The target is a transcriptional regulator from an Armatimonadota bacterium, and the chain studied may be a single domain of it. The binder is a nanobody of 122 residues, numbered sequentially rather than by an antibody scheme.

Target sequence: MKLLTIIYDSGIDETMMDLVESLGVSGWTKLSDLLGSGGRGPKLNSAIFPGTNHLLLVAVPDDQVERIRLALRRLQSEFRLKPGITLLCQDVEMLP

Starting nanobody: QVQLVESGGGLVQPGGSLRLSCAASGFTFRITRRGWYRQAPGKQRELVARFTMFGVIDYADSVKGRFTISGDNAKNTVYLQMNSLKPEDTAVYYCNARAQDDDYNYGTYYYWGQGTQVTVSS

This is the structural model for those sequences.
Amino acid sequence: MKLLTIIYDSGIDETMMDLVESLGVSGWTKLSDLLGSGGRGPKLNSAIFPGTNHLLLVAVPDDQVERIRLALRRLQSEFRLKPGITLLCQDVEMLP
Amino acid sequence: QVQLVESGGGLVQPGGSLRLSCAASGFTFRITRRGWYRQAPGKQRELVARFTMFGVIDYADSVKGRFTISGDNAKNTVYLQMNSLKPEDTAVYYCNARAQDDDYNYGTYYYWGQGTQVTVSS
């Protein structure tokens, strides 16, 4: 079992959620309107540093990780100004 | 100039069929979702059917098994095949599109057609 952490520009949220649904992911948890700083500079939801990120937590079988990774990179390429999408993957055990 | 143009509405007897069409033109943003909504007199506008750019289709429970949404990318057109029509399907049917700005602000925009009347009565 893998835990995927998907951090992305909040501006693509509706399209991201359509993608997640199309992948048949059984469940997710979202943290919305997050502040942060990365390779694309600060996102502080302010006039000088506008924007926020959302974060999805998704637990999936190991054999689904590559399919989801490729789908996220394809989504990212659908935009002329490439949105930030960070994908982190961790081993996890889902307890009963 | 962005346009959604519906066609194919009309008067039909109960049990009959109609096919609605919605042609899209003038979009400079990527269309990420297309669908049909309807509004009967005195009621709120409700989802009938929609699909996303990823191929997920969603139907209202009241139309499942009777209505089919489909698309023709070459004509930039979406269809709603309506079979086994009932009087409660009487409404103005609206085409809808969601488009995503692929520039700096990643804006999301919603567009509506003018509507086409569907009347089911004996």
């Amino acid at each position: 079992m893998k835990l995927l952490t998907i951090i992305y520009d909040s501006g693509i949220d509706e399209t991201m959620m359509d993608l997640v649904e199309s992948l048949g992911v059984s469940g997710w948890t979202k943290l919305s309107d997050l502040l942060g700083s990365g390779g694309r500079g600060p996102k502080l939801n302010s006039a000088i540093f506008p924007g926020t990120n959302h974060l999805l937590l998704v637990a999936v079988p190991d054999d689904q990780v590559e399919r989801i990774r490729l789908a996220l990179r394809r989504l990212q390429s659908e935009f002329r100004l490439k949105p930030g999408i960070t994908l982190l993957c961790q081993d996890v055990e889902m307890l009963p | 100039q962005v346009q959604l143009v519906e066609s194919g509405g009309g008067l039909v007897q109960p049990g009959g069929s109609l096919r609605l069409s919605c042609a899209a033109s003038g979009f400079t943003f990527r269309i990420t979702r297309r669908g049909w909504y309807r509004q009967a007199p005195g009621k709120q506008r409700e989802l009938v059917a929609r699909f996303t750019m990823f191929g997920v289709i969603d139907y209202a429970d009241s139309v499942k098994g009777r209505f089919t949404i489909s698309g023709d990318n070459a004509k930039n057109t979406v269809y709603l095949q309506m079979n086994s029509l009932k009087p409660e399907d009487t409404a103005v049917y609206y085409c809808n599109a969601r488009a995503q700005d692929d520039d700096y602000n990643y804006g999301t925009y919603y567009y509506w057609g003018q509507g086409t009347q569907v009347t089911v009565s004996s």

The site spans two helical stretches of the target, E14 to S22 and L75 to E78, the strand residue D9, and the loop residues G11, I12 and F79 to P83. It mixes hydrophobic side chains with several acidic ones. All structures and binding outcomes here are computed, not measured.

## R30N/T32N/Y106W

In the nanobody's CDR1, R30 forms a salt bridge with target E78, and T32 grazes T15 and D18. In CDR3, Y106 packs against G11, I12 and P83. The mutant underperforms the starting design in silico. It yields no reliable complex, so the three effects cannot be separated.

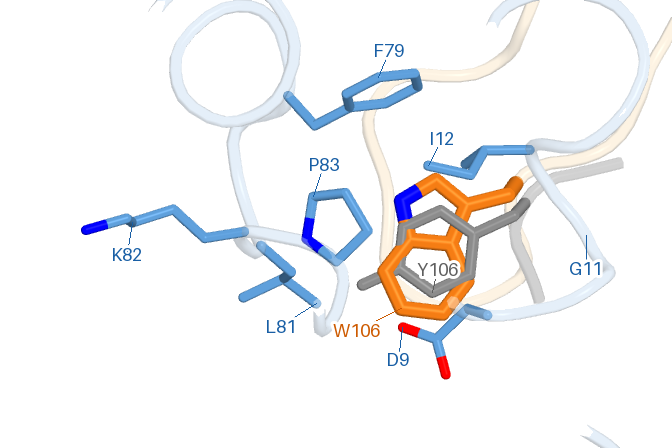
Y106W near target G11, I12 and P83, with the old side chain gray, the new one orange and target residues blue. Dashes in these pictures mark polar contacts in a single prediction; only those that persist from model to model count as bonds in the text.

## V56T/R98E

Binder V56 in CDR2 rests on target S22, while R98 in CDR3 pairs with D18. Predicted binding is reduced, and the model cannot place the nanobody with confidence. Reversing a charge beside D18 may be costly in this background, but neither substitution is isolated.

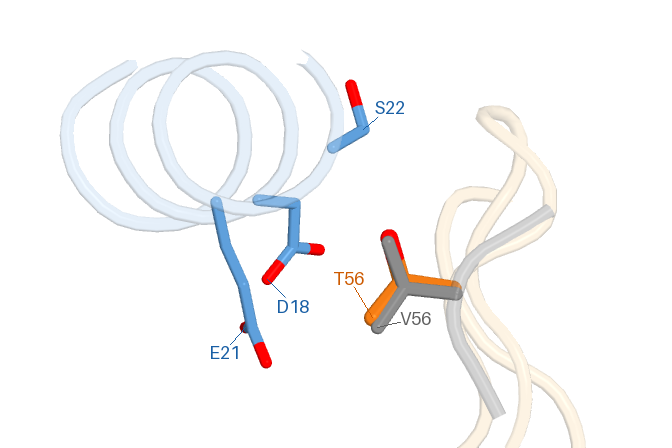
V56T beside target D18, E21 and S22.

## F54L/Q100I

F54 in CDR2 lies against target T15, D18, L19, S22 and L75. Q100 in CDR3 hydrogen-bonds to G11 and T15 and touches F79. The calculation disfavors this mutant and finds no dependable pose. Leucine offers less surface than phenylalanine and isoleucine has no side-chain hydrogen bonds; either could matter.

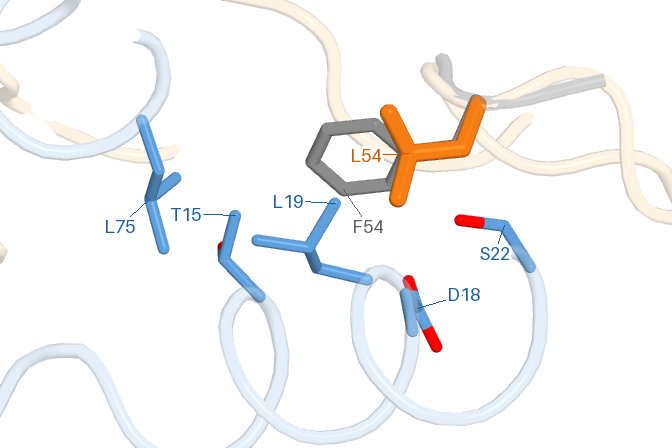
F54L, overlaid on the earlier design's pose, among target T15, L19 and L75.

## R30N/F54M/Q100T

These substitutions replace the binder's partner for E78, its ring against L19 and L75, and its link to G11 and T15. By the model, the mutant is less likely to bind. Its placement is uncertain, and flexible methionine standing in for a flat ring is only one possible cause.

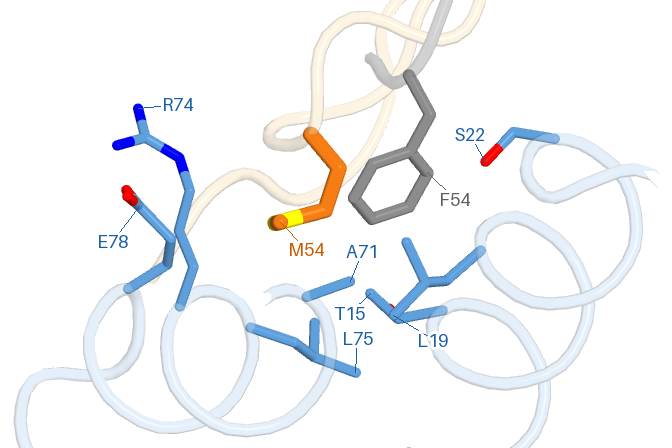
F54M near target T15, L19 and L75.

## D102Y/Y106W

Binder D102 packs on target F79 and R80 and bonds to R80 backbone to backbone, while Y106 hydrogen-bonds to the L81 backbone. The mutant underperforms in silico. No trustworthy pose emerges, so it is unclear how either larger side chain meets this loop.

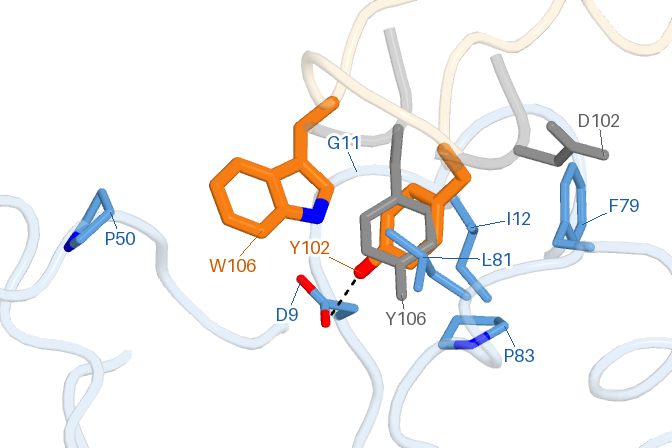
D102Y/Y106W near target I12, F79, L81 and P83.

## V56T/D102T

V56 contacts target S22, and D102 lies along F79 and R80. Predicted binding is greatly improved, making this the best design so far, with both threonines carried forward. T56 now packs on E21. T102 keeps F79 and makes backbone hydrogen bonds to both R80 and L81, while binder D103 gains packing on R80 and Y106 on D9. Threonine favors extended backbones and may help CDR3 pair with the target loop, although the two substitutions share the credit.

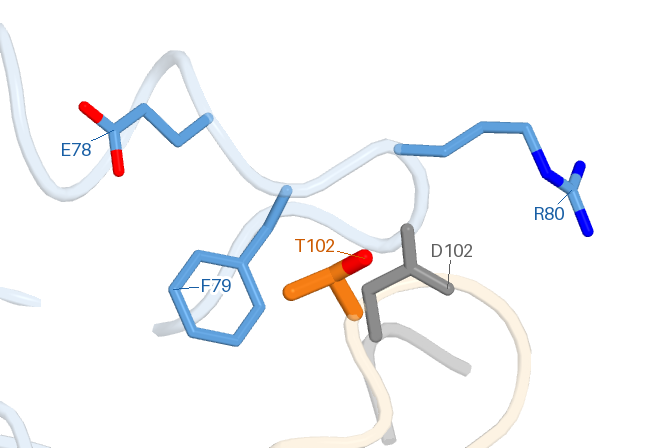
D102T alongside target E78, F79 and R80.

## Y106W

Binder Y106 now covers target D9, G11, I12, F79, L81 and P83, and hydrogen-bonds to the backbones of L81 and K82. Tryptophan alone is disfavored relative to the best design so far. It keeps most of the packing but loses the K82 bond, and T102 loses its bond to L81. In this background the larger ring may loosen the neighboring backbone pairing.

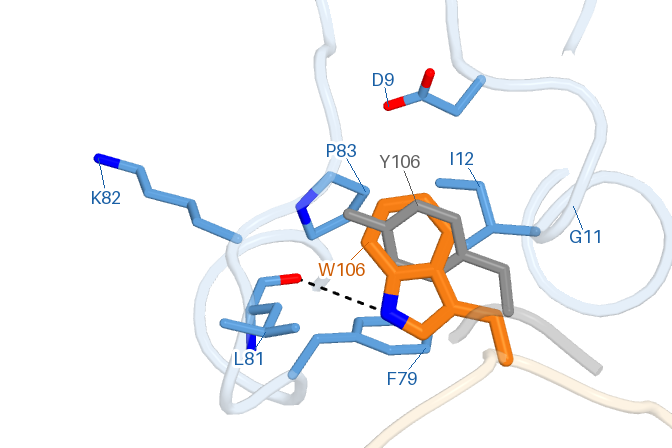
Y106W among target D9, I12, F79, L81 and P83.

## R30H/Y110F

Binder R30 pairs with target E78, and Y110 in CDR3 hydrogen-bonds to E14. The model rates the mutant less likely to bind. H30 and F110 only graze those glutamates, so a plausible cost is that two polar contacts disappear with nothing gained in exchange.

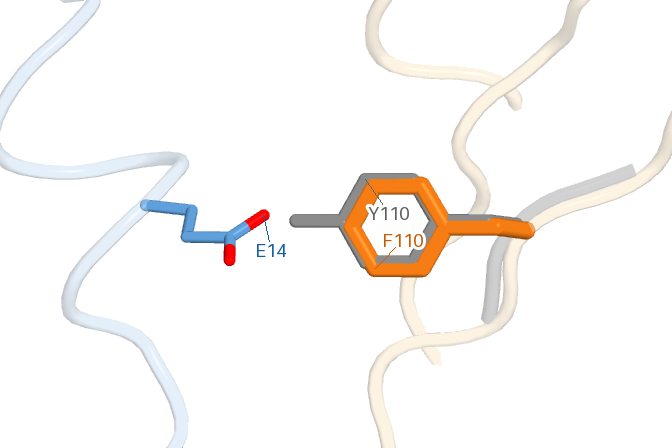
Y110F beside target E14.

## T52K

T52 in CDR2 packs against target D18. With lysine here, predicted binding is reduced. K52 keeps that contact and adds a salt bridge to E21, but binder D103 loses its bridge to R80. An exposed ion pair may gain too little to offset that loss.

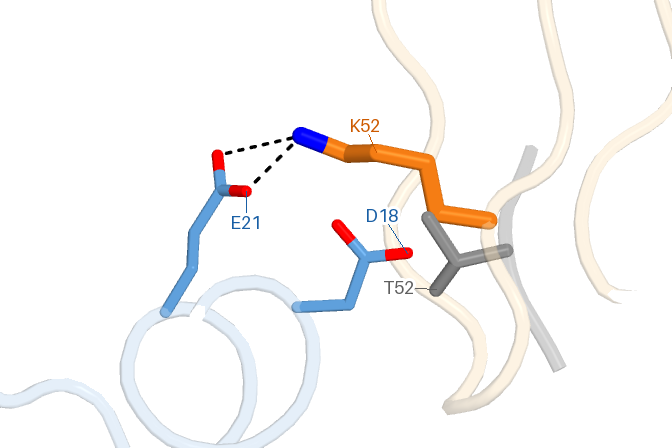
T52K near target D18 and E21.

## T108V/Y110N

In CDR3, T108 brushes target G11 and E14, and Y110 hydrogen-bonds to E14. This mutant outperforms the best design so far in silico, and both substitutions are kept. V108 remains peripheral, N110 has no steady contact, and T102 gains packing on E78. The E14 bond is apparently dispensable, and the benefit may come indirectly through the shape of CDR3.

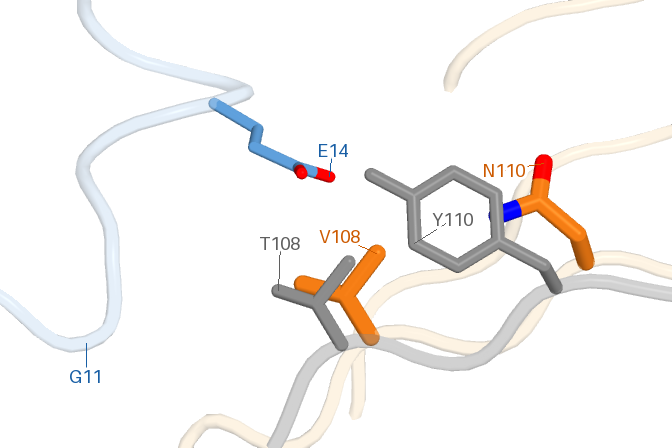
T108V/Y110N near target G11 and E14.

## R33S/M53Y/T102I

Binder R33 forms a salt bridge with target D18, M53 packs on E78, and T102 runs along E78 to L81. The calculation disfavors the combination. S33 leaves D18, which binder R50 takes up, and Y53 hydrogen-bonds to E78. I102 loses the E78 packing and the L81 backbone bond. Weaker loop pairing and the loss of R33 are both plausible causes.

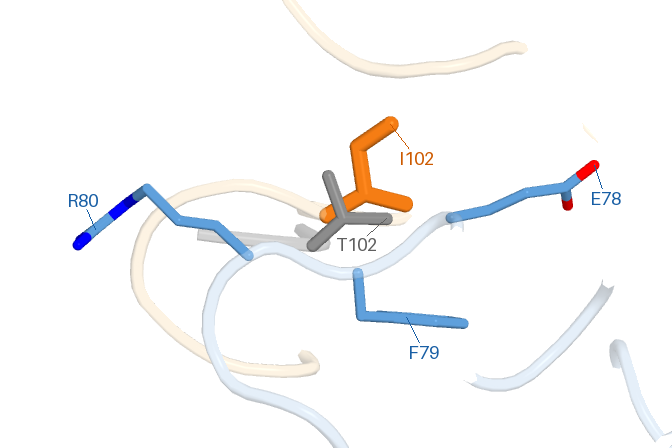
T102I alongside target E78, F79 and R80.

## R30L

Binder R30 still holds its salt bridge to target E78. Leucine improves predicted binding and is carried forward. L30 packs on E78 instead, which suggests that covering the glutamate's aliphatic stem serves better here than pairing with its charge through a long, mobile arginine.

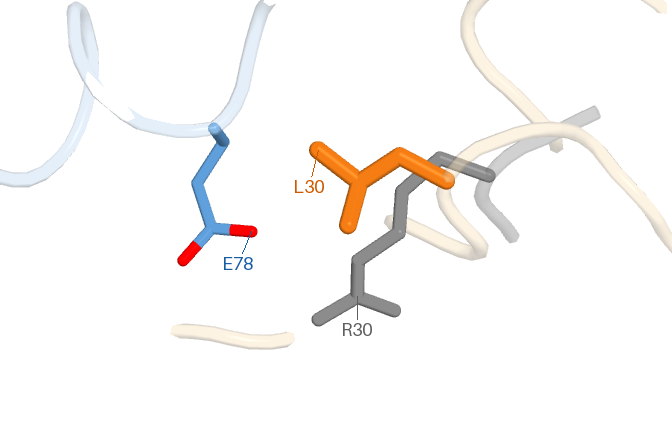
R30L against target E78.

## I31V/Y106W/G107R

Binder I31 and G107 have no steady target contacts, whereas Y106 spans the patch around I12, F79 and P83. The mutant is more likely to bind, by the model, and all three substitutions are retained. W106 covers the same residues, and V31 and R107 make no lasting contact. Elsewhere, R98 gains a hydrogen bond to T15 and Q100 one to G11. Since tryptophan alone was disfavored earlier, its partners may contribute by reshaping the loops.

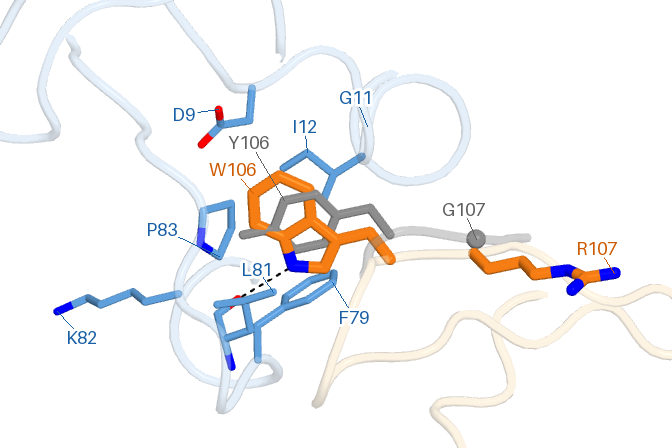
Y106W/G107R near target I12, F79, L81 and P83.

## R98N/Q100K

Binder R98 now forms a salt bridge with target E14, and both R98 and Q100 hydrogen-bond to T15. Predicted binding falls sharply. N98 hydrogen-bonds to E14, and K100 keeps G11 and F79 while reaching I12, but neither bonds to T15. That loss, or a lysine charge set against hydrophobic residues, may explain the drop.

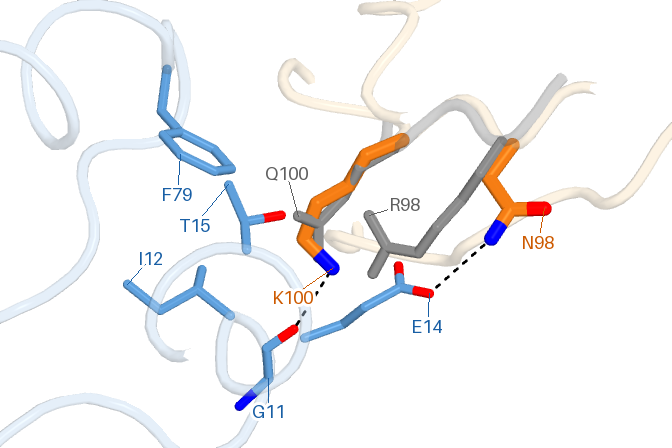
R98N/Q100K near target G11, I12, E14, T15 and F79.

## F54N

Binder F54 packs against target T15, D18, L19 and L75. Asparagine is strongly disfavored by the calculation, and no credible pose remains. This single substitution suggests that the ring is an anchor, since a small polar amide cannot cover the two leucines in the same way.

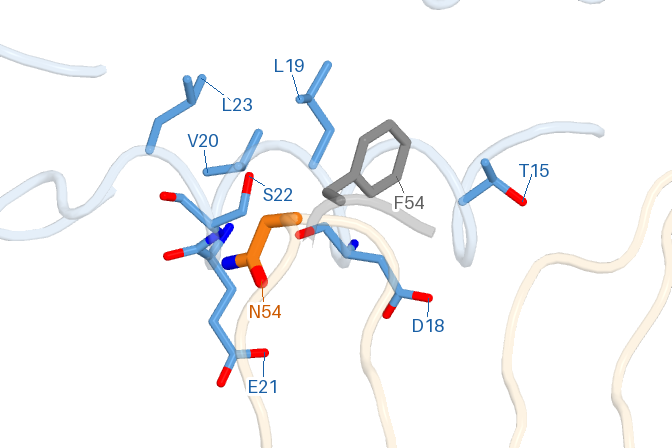
F54N, overlaid on the earlier design's pose, near target T15, D18 and L19.

## T32G/F54I

Binder T32 lightly touches target T15 and D18, the same residues that F54 contacts along with L19 and L75. The mutant underperforms by a wide margin in silico. The pose shifts: I54 moves to S22 and L23, G32 has no steady contact, and L30 and M53 both leave E78. Hydrophobicity alone seems insufficient at position 54, though the glycine may also contribute.

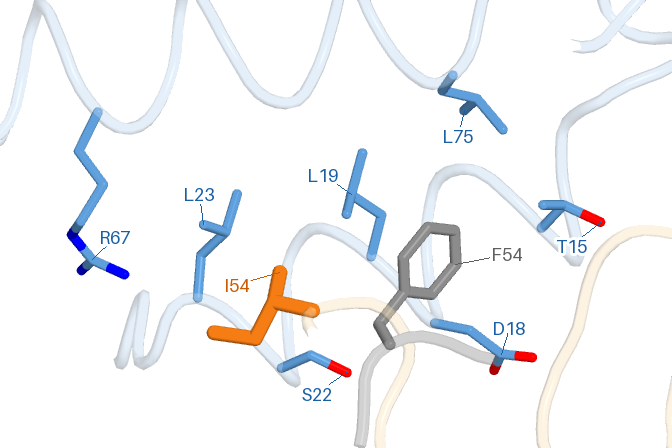
F54I near target L19, S22, L23 and L75.

## R98E/W106Y

Binder R98 engages target E14 and T15, and W106 covers the patch from I12 to P83. Predicted binding is essentially unchanged, and the best design so far stands. E98 sits near the like-charged E14, but R33 picks up a salt bridge to that glutamate, and Y106 adds a bond to the K82 backbone. These gains may compensate for losing the arginine.

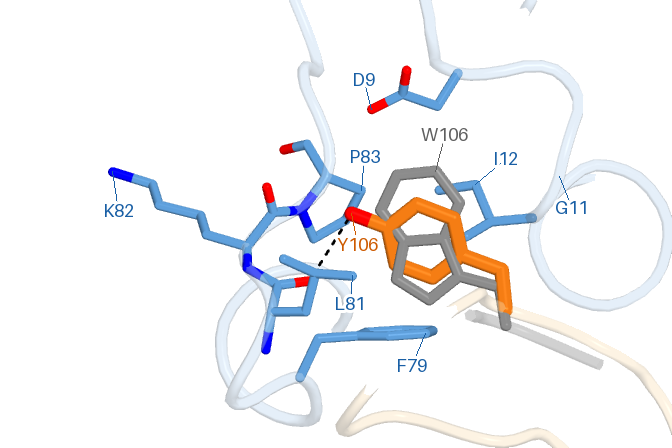
W106Y among target I12, F79, L81, K82 and P83.

## D58E/R98Y/Y104N

D58 in CDR2 lies near the like-charged target E21, R98 binds E14 and T15, and Y104 in CDR3 skims L81. The model finds this mutant less likely to bind. E58 and N104 make no steady contact, Y98 merely packs on E14, and T102 loses E78. Polar contacts lost at position 98 without replacement may be responsible, though no substitution is isolated.

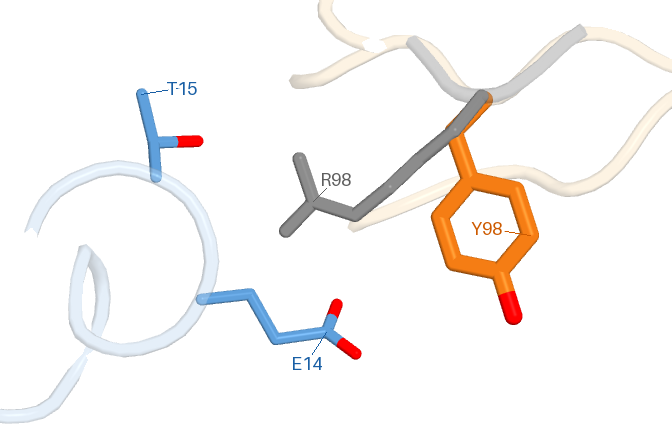
R98Y beside target E14 and T15.

## The final design

The best design overall carries R30L/I31V/V56T/D102T/Y106W/G107R/T108V/Y110N. It far outperforms the starting nanobody in silico, and its interface is predicted with confidence.

Final sequence: QVQLVESGGGLVQPGGSLRLSCAASGFTFLVTRRGWYRQAPGKQRELVARFTMFGTIDYADSVKGRFTISGDNAKNTVYLQMNSLKPEDTAVYYCNARAQDTDYNWRVYNYWGQGTQVTVSS

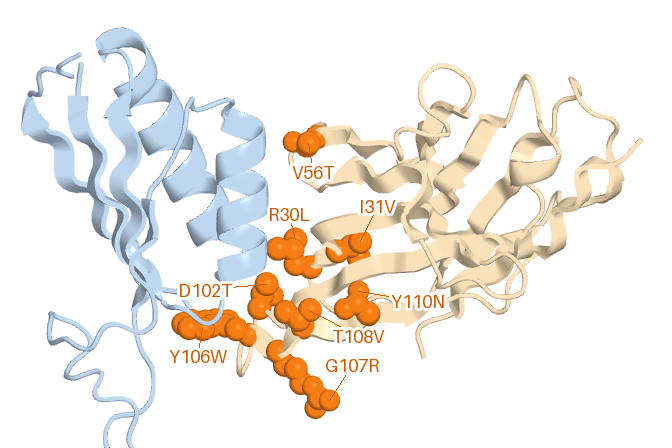
The final complex, with the target pale blue, the binder pale orange and side chains that differ from the start as orange spheres.

The predictions favor phenylalanine at binder position 54, against target L19 and L75; every mutant replacing it is disfavored. They also favor a CDR3 that follows the target's F79 to P83 loop, with threonine at 102 pairing backbone to backbone, aspartate at 103 meeting R80, and a large aromatic at 106, where tyrosine or tryptophan serves depending on the background. Glutamine at 100 links G11 and T15, and leucine at 30 is preferred to arginine against E78.

Arginines at 33 and 98 complement target D18 and E14, although R98 appears replaceable when its contacts are compensated. The calculations argue against smaller or polar residues at 54, lysine at 52, and combinations that replace Q100 or weaken the backbone pairing at 102. On this acidic surface, an extra salt bridge does not by itself improve predicted binding.